# Side-chain substitutions in a minibinder against a DUF7674 protein

Target, a DUF7674 domain-containing protein from Gemmatimonadota (possibly one domain of it): MSSFLESTLLSSCPDLRESWQAHRRSFGPGEEPDDQMLLDAVRRHVLGLLAAGRAAEFSRFARALERLIGEADPILYDLLREGLLRPLARDVREAGVEPSCVAPYLGARTSLAWPKEP

Starting minibinder, 65 residues: SKESEEKALAEMFQNAPELVAQNPESEKALKQIRKEAKEMGLSHDDIFEVILYLYALLKEREKQQ

Co-folded model of the target and the binder:
Amino acid sequence: MSSFLESTLLSSCPDLRESWQAHRRSFGPGEEPDDQMLLDAVRRHVLGLLAAGRAAEFSRFARALERLIGEADPILYDLLREGLLRPLARDVREAGVEPSCVAPYLGARTSLAWPKEP
Amino acid sequence: SKESEEKALAEMFQNAPELVAQNPESEKALKQIRKEAKEMGLSHDDIFEVILYLYALLKEREKQQ
């Protein structure tokens, strides 16, 4: 588990942090969640924010995401793009969330990394 | 199948309150329900959902003690 990834995302999603720590405690000795499990939990949480119209909280996440993308090496960048952005964009589209609920909050680097629309 | 996954998830939600009652130590309850969810073949997302529910039950128990 990347501690930079986890700390950055969870600090931007404080309501998720407590639930995520409970998830960590469910693992046995010598077991840990992987990065993709964290990204899946963040994606689910963020989709919920969007569905509930909690724009300020989504904006806080988007700022943290922009920092992550800007500081990412190629391995982390691919993980964020393929493990978070692509599935999130799919979920947003499938949930019928309007683009105006998402696009204005994305930073420049996040916008470039976001899956291209058809 | 989607129906099989939904049935397994529903079963885990049904089992959670008794699992809490059987495990006075919260950490043991968390570990036990994750083990059972894995044995049922739940996806990582569904396991997280089950953990969230169990955690809410544990928090409620703590308030009542």

The target site comprised helical residues from Leu16 to Ser26 and from Met37 to Arg44, together with the loop residues Phe27, Gly28 and Glu31. The binder faced it with its second and third helices. All structures and binding effects described here were computed, not measured. Each candidate was made from, and compared with, the best design so far, called the parent.

## 1. R34N

Binder Arg34, in helix 2, packed against target Ser26 and Phe27 and formed a salt bridge with Glu31. According to the model, R34N likely had no effect on binding, and the starting design remained the parent.

Asn34 lost the Phe27 and Glu31 contacts but kept touching Ser26 and hydrogen-bonded to it. Binder Lys31 gained a hydrogen bond to the target's Phe27 backbone, and binder Ile51 reached target Ala22. These gains may have offset the losses.

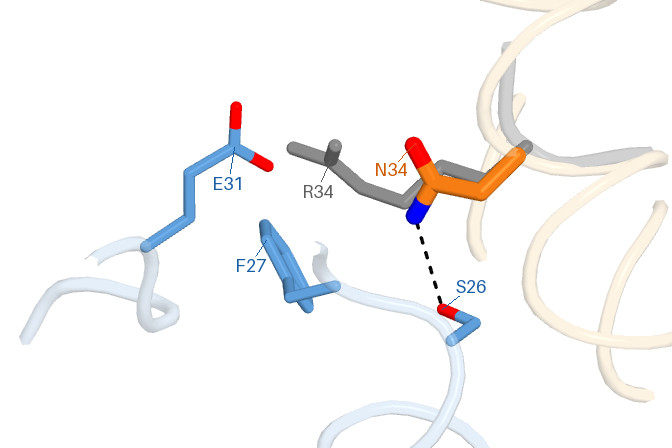
R34N beside target Ser26, Phe27 and Glu31, with the old side chain gray, the new one orange and target residues blue. The close-ups each come from a single predicted structure, whose polar contacts are dashed; some don't hold up in repeat predictions, and the text doesn't count them.

## 2. L30M

Binder Leu30, also in helix 2, rested against target Ser26. The predicted effect of L30M on binding was strongly negative.

No reliable pose emerged. Methionine is hydrophobic too, but longer and more flexible, so shape may have mattered here.

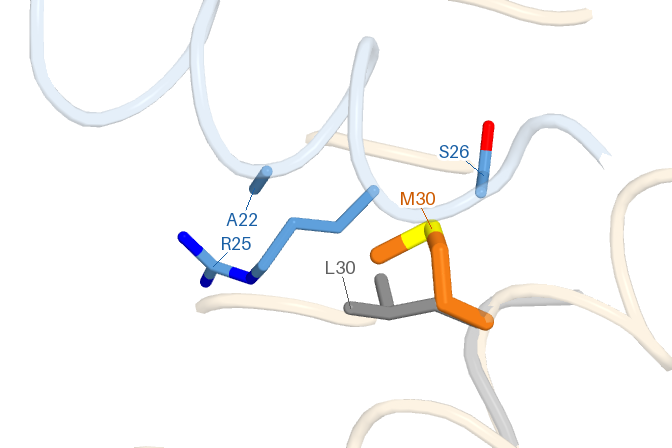
L30M overlaid on the parent's pose, near target Ala22, Arg25 and Ser26.

## 3. H44L/L52D

In binder helix 3, His44 touched target Met37 and Leu52 touched target Ser19. Once H44L/L52D was made, the binder was expected to grip the target more loosely than the parent did.

The model could not place this candidate with confidence. Burying a charge at position 52 or losing the polar ring at 44 could each have been responsible.

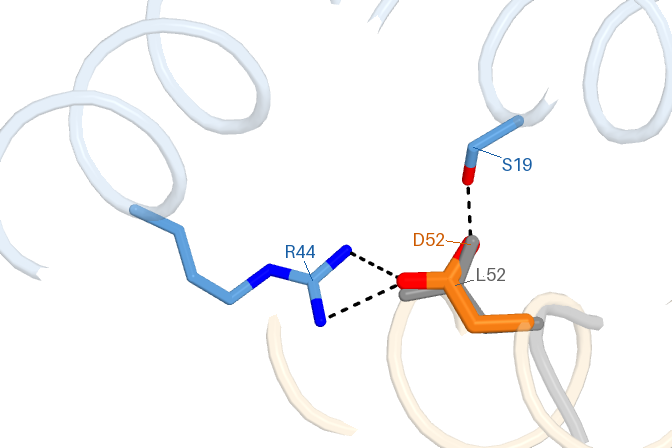
L52D with target Ser19 and Arg44.

## 4. R34Y

Tyrosine replaced the binder arginine that lay against target Ser26 and Phe27 and paired with Glu31. The computed consequence of R34Y was greatly weakened binding.

The bound arrangement was uncertain. Since asparagine had been tolerated without the salt bridge, the bulky, rigid ring was a likelier cause than the lost charge.

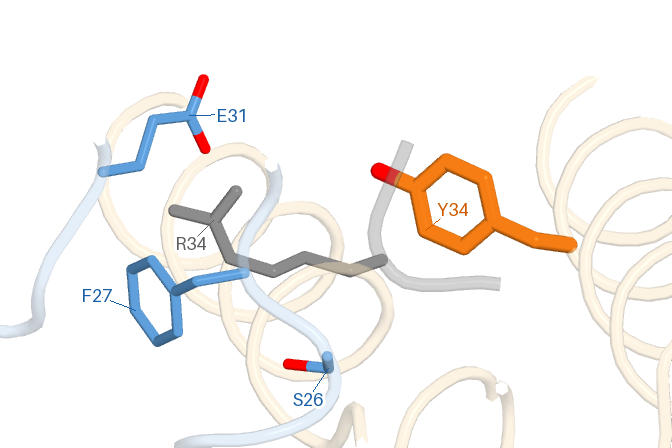
R34Y overlaid on the parent's pose, near target Ser26, Phe27 and Glu31.

## 5. E27Q

Binder Glu27, in helix 2, packed against target Arg25 and formed a salt bridge with it. In comparison to the parent, the E27Q candidate showed a large loss of predicted affinity.

It had no dependable pose. Glutamine keeps nearly the same shape without the charge, which suggested that attraction to Arg25 was important.

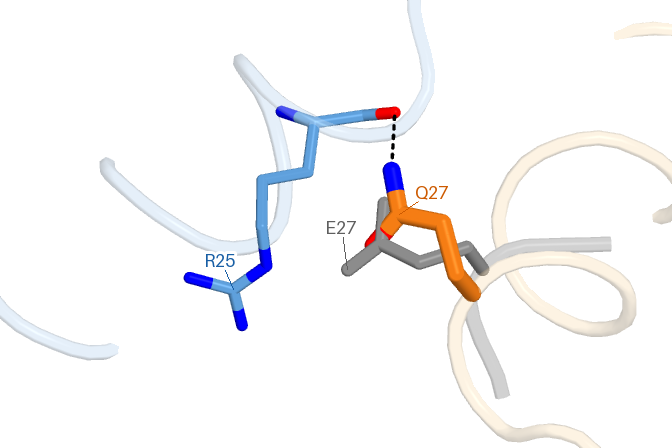
E27Q with target Arg25.

## 6. L30Y/I51E

Binder Leu30 contacted target Ser26, while binder Ile51, in helix 3, lay against His23 and Ser26. L30Y/I51E was predicted to be highly unfavorable for binding.

The complex was not confidently resolved. A large ring and a charge had replaced two aliphatic side chains around the same serine, and either could have disrupted the packing.

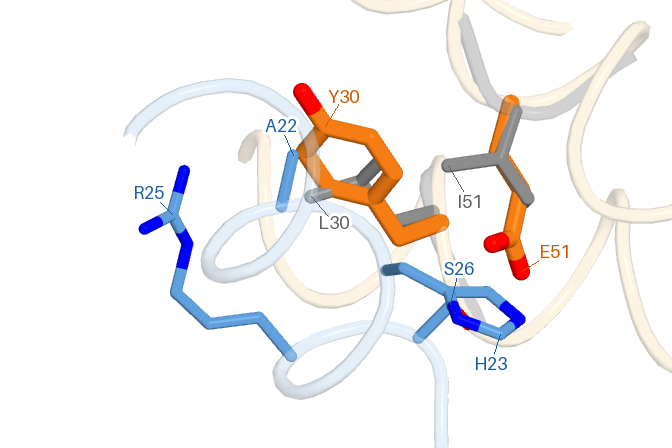
L30Y/I51E overlaid on the parent's pose, near target Ala22, His23, Arg25 and Ser26.

## 7. E27D/R34F

Both substitutions affected binder residues in salt bridges, Glu27 with target Arg25 and Arg34 with target Glu31. By the model's account, E27D/R34F likely diminished binding.

No trustworthy contacts could be assigned. Aspartate retained the charge, whereas phenylalanine resembled the tyrosine of candidate 4. That made the ring the more plausible cause, though the pair did not isolate it.

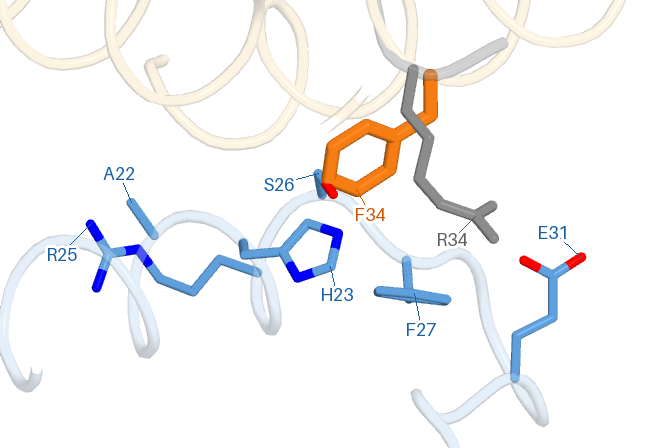
R34F overlaid on the parent's pose, near target Ser26, Phe27 and Glu31.

## 8. E27R/R34Q

This candidate reversed the binder's charge opposite target Arg25 and neutralized the one opposite target Glu31. The modelled effect of E27R/R34Q on binding was sharply negative.

Its placement was unreliable. Repulsion between binder Arg27 and target Arg25 was a possible explanation, and the part played by glutamine remained unknown.

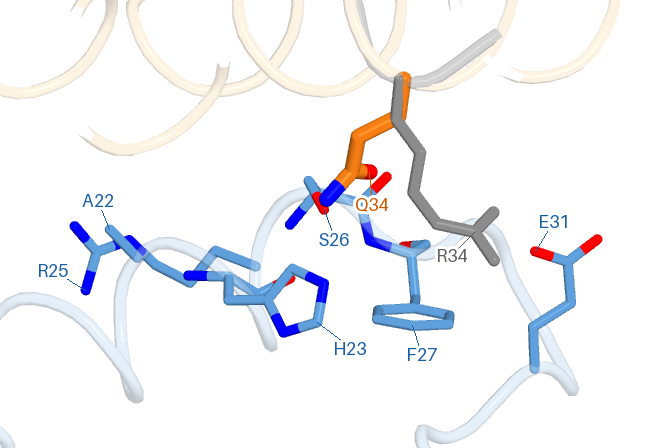
R34Q overlaid on the parent's pose, near target Ser26, Phe27 and Glu31.

## 9. E27R

Here only binder Glu27, the partner of target Arg25, was replaced. With E27R in place, the binder was expected to hold the target far more loosely than the parent did.

Again the pose was indeterminate. The charge reversal was thus damaging even without R34Q, consistent with Arg25 favoring an acidic partner.

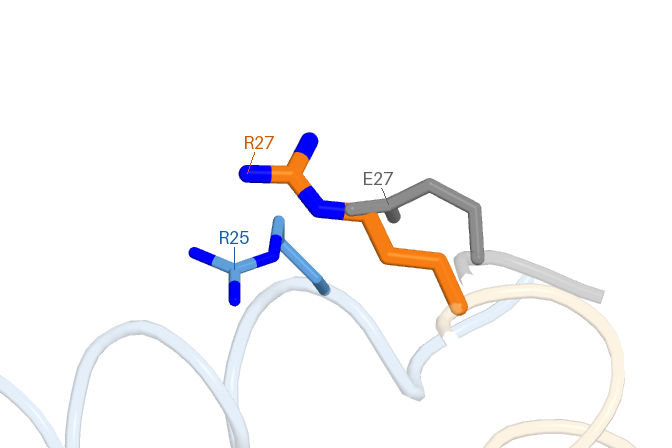
E27R overlaid on the parent's pose, near target Arg25.

## 10. F48N

Binder Phe48, in helix 3, packed against target Leu16, His23 and Ala41, spanning both helical stretches of the site. The predicted consequence of F48N was weakened binding.

The model settled on no convincing complex. A small polar amide probably could not replace the ring's broad nonpolar surface.

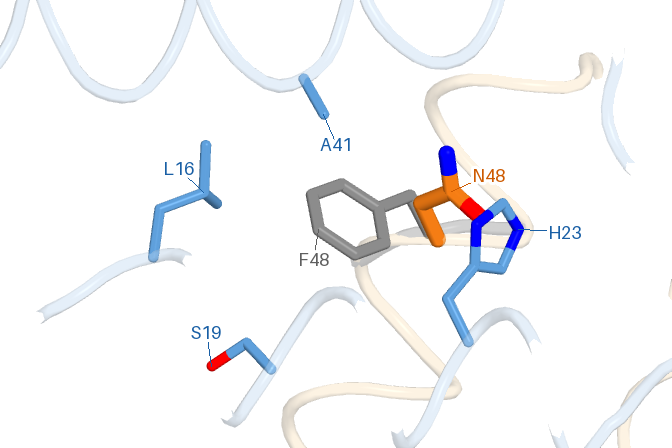
F48N overlaid on the parent's pose, near target Leu16, Ser19, His23 and Ala41.

## 11. E27I/D45S

Binder Glu27 paired with target Arg25. Binder Asp45, in helix 3, paired with target Arg43 but also sat near the like-charged Asp40. Relative to the parent, E27I/D45S showed a large drop in computed affinity.

The binding mode was unclear. Serine would have relieved any repulsion from Asp40, but the candidate gave up two acids that paired with arginines. Losing the charge at 27 may have sufficed, as in candidate 5.

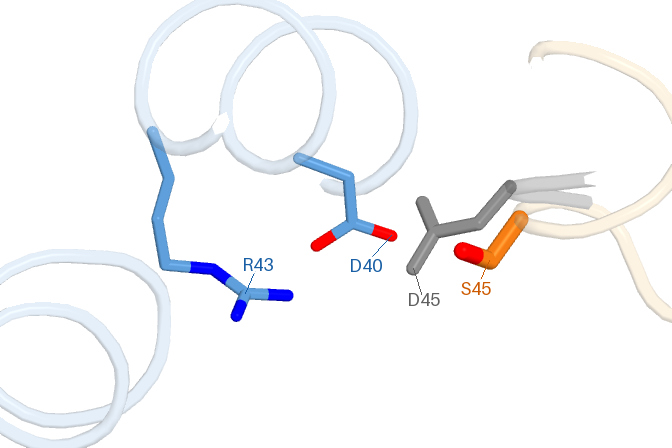
D45S with target Asp40 and Arg43.

## 12. L30V/E49D

Binder Leu30 touched target Ser26, and binder Glu49, in helix 3, packed against target Arg44 and formed a salt bridge with it. L30V/E49D was modelled as very unfavorable for binding.

No credible pose was obtained. Both substitutions preserved chemistry while shortening the side chain, so either residue may have fallen short of its partner.

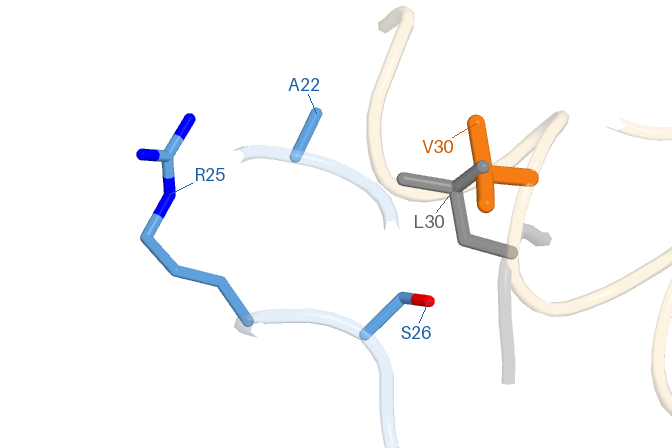
L30V with target Ala22, Arg25 and Ser26.

## 13. R34W

Tryptophan replaced binder Arg34 beside target Ser26, Phe27 and Glu31. The model indicated that R34W likely reduced binding greatly.

The candidate could not be positioned reliably. As with tyrosine and phenylalanine, a ring seemed to fit poorly beside the target loop, despite the nearby aromatic Phe27.

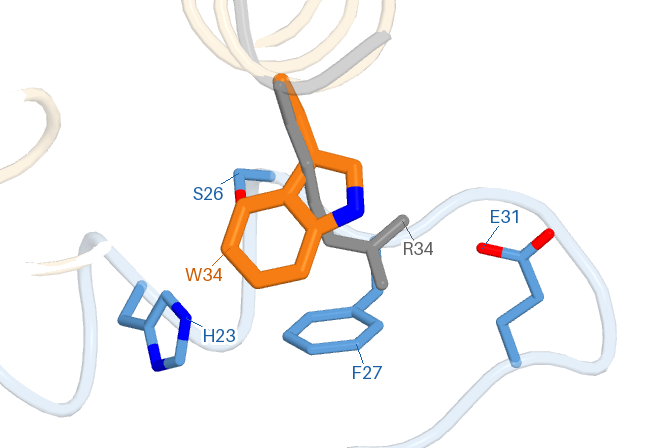
R34W overlaid on the parent's pose, near target His23, Ser26, Phe27 and Glu31.

## 14. L52V

Binder Leu52 packed against the small, polar Ser19 of the target. The predicted effect of L52V on binding was strongly positive, and this candidate became the parent.

Val52 only grazed Ser19. Elsewhere, binder His44 gained packing and a hydrogen bond with target Asp40, and binder Ile51 gained contact with target Ala22. The shorter, still nonpolar side chain may have let helix 3 settle more closely against the target.

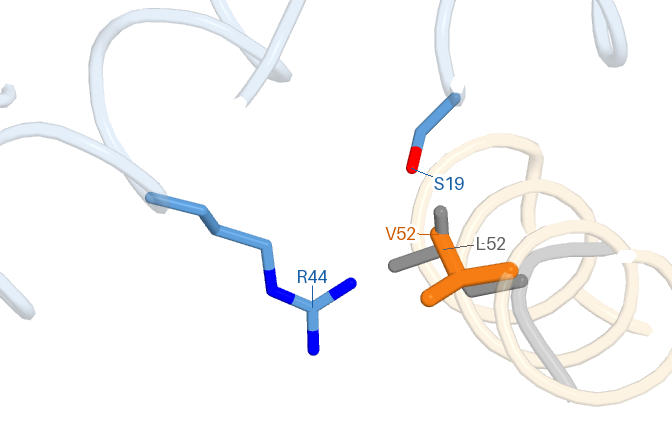
L52V with target Ser19 and Arg44.

## 15. E27D/Y55H

In the Val52 parent, binder Glu27 packed and paired with target Arg25, while binder Tyr55, in helix 3, lay against target Glu18 and Ala22. Once E27D/Y55H was made, the binder was expected to grip the target more tightly than the parent did. Both substitutions were carried forward alongside L52V.

Asp27 kept the salt bridge but lost the packing, and His55 touched the same residues as tyrosine had. These contacts did not explain the gain, and neither substitution could be credited alone. The result did show that aspartate, also present in candidate 7, could be accommodated at position 27.

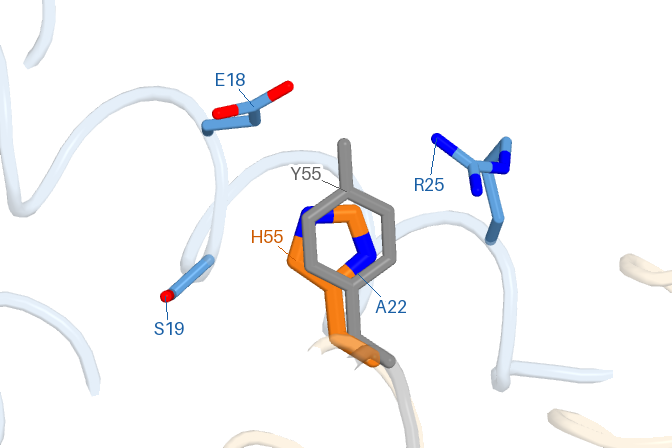
Y55H with target Glu18, Ser19, Ala22 and Arg25.

## 16. R34K/K38R

In the new parent, binder Arg34 packed against target Ser26 and Phe27 with no salt bridge. Binder Lys38, a turn further along helix 2, made only marginal contact with target Glu31. The computed consequence of R34K/K38R was much weaker binding.

No pose was well supported. Both positive charges were retained, so side-chain geometry may have mattered, but the parent's contacts offered no clear explanation.

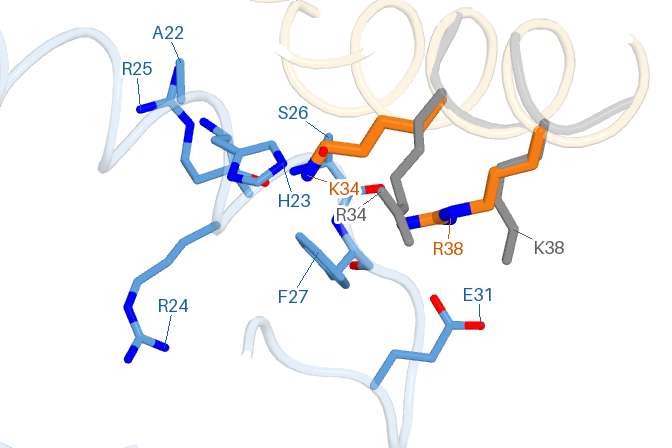
R34K/K38R overlaid on the parent's pose, near target Ser26, Phe27 and Glu31.

## 17. R34W/F48Y

Binder Arg34 lay against target Ser26 and Phe27, and binder Phe48 now contacted target Leu16, Ser19, Trp20, His23 and Ala41. Compared with the parent, the R34W/F48Y candidate showed a steep loss of predicted affinity.

Its interface could not be established. Tyrosine's hydroxyl might have crowded the pocket, but R34W alone had been very damaging in the starting design and could have accounted for the result.

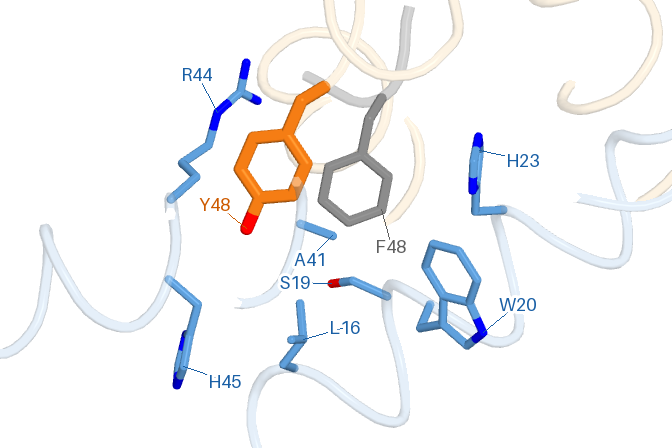
F48Y overlaid on the parent's pose, near target Leu16, Ser19, Trp20, His23 and Ala41.

## 18. L30N/I51V

Binder Leu30 packed against target Ala22, Arg25 and Ser26, and binder Ile51 against Ala22, His23 and Ser26. L30N/I51V was predicted to be strongly unfavorable for binding, and the parent was retained.

The model gave no secure placement. Both substitutions removed nonpolar surface from the same patch, which probably loosened the packing, although their effects were not separated.

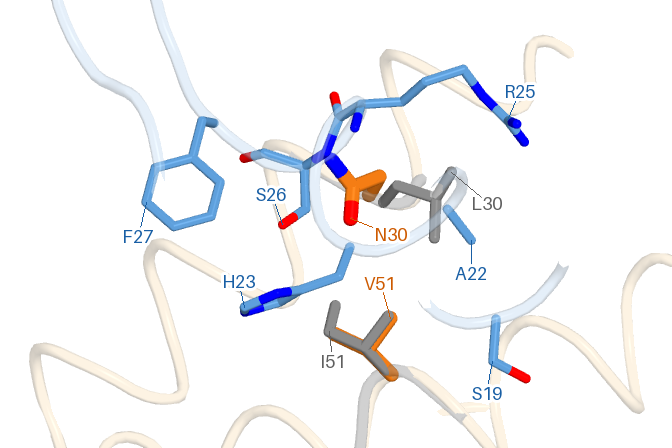
L30N/I51V overlaid on the parent's pose, near target Ala22, His23, Arg25 and Ser26.

## Final design and target preferences

The best design was candidate 15, carrying E27D/L52V/Y55H. Its interface was modelled with confidence, and its predicted binding was far better than that of the starting design.

Final sequence: SKESEEKALAEMFQNAPELVAQNPESDKALKQIRKEAKEMGLSHDDIFEVIVYLHALLKEREKQQ

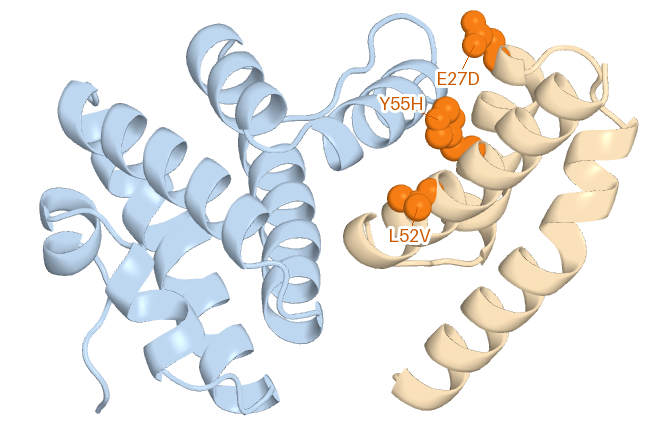
The final complex, with the target pale blue, the binder pale orange and side chains differing from the start as orange spheres.

The predictions favored a nonpolar center, with binder Phe48 among target Leu16, Ser19, Trp20, His23 and Ala41, and binder Leu30 and Ile51 over target Ala22 and Ser26. Every candidate that altered these three residues lost predicted affinity, although Ile51 was never changed alone. Opposite target Ser19, the smaller valine was preferred to leucine at binder position 52.

Around this center, the model favored an acid at binder position 27 for target Arg25. The final design also paired binder Glu49 with target Arg44 and binder Lys59 with target Glu18. Binder Lys31 hydrogen-bonded to the target's Arg25 backbone, binder His44 to target Asp40, and the binder's Asp45 backbone to target Arg44, while binder His55 covered target Glu18 and Ala22. None of these further contacts was tested in isolation.

Binder position 34 accepted arginine or, in the starting design, asparagine. The predictions argued against aromatic rings there, against neutral or positive residues at 27, against methionine at 30, and against a small polar residue at 48.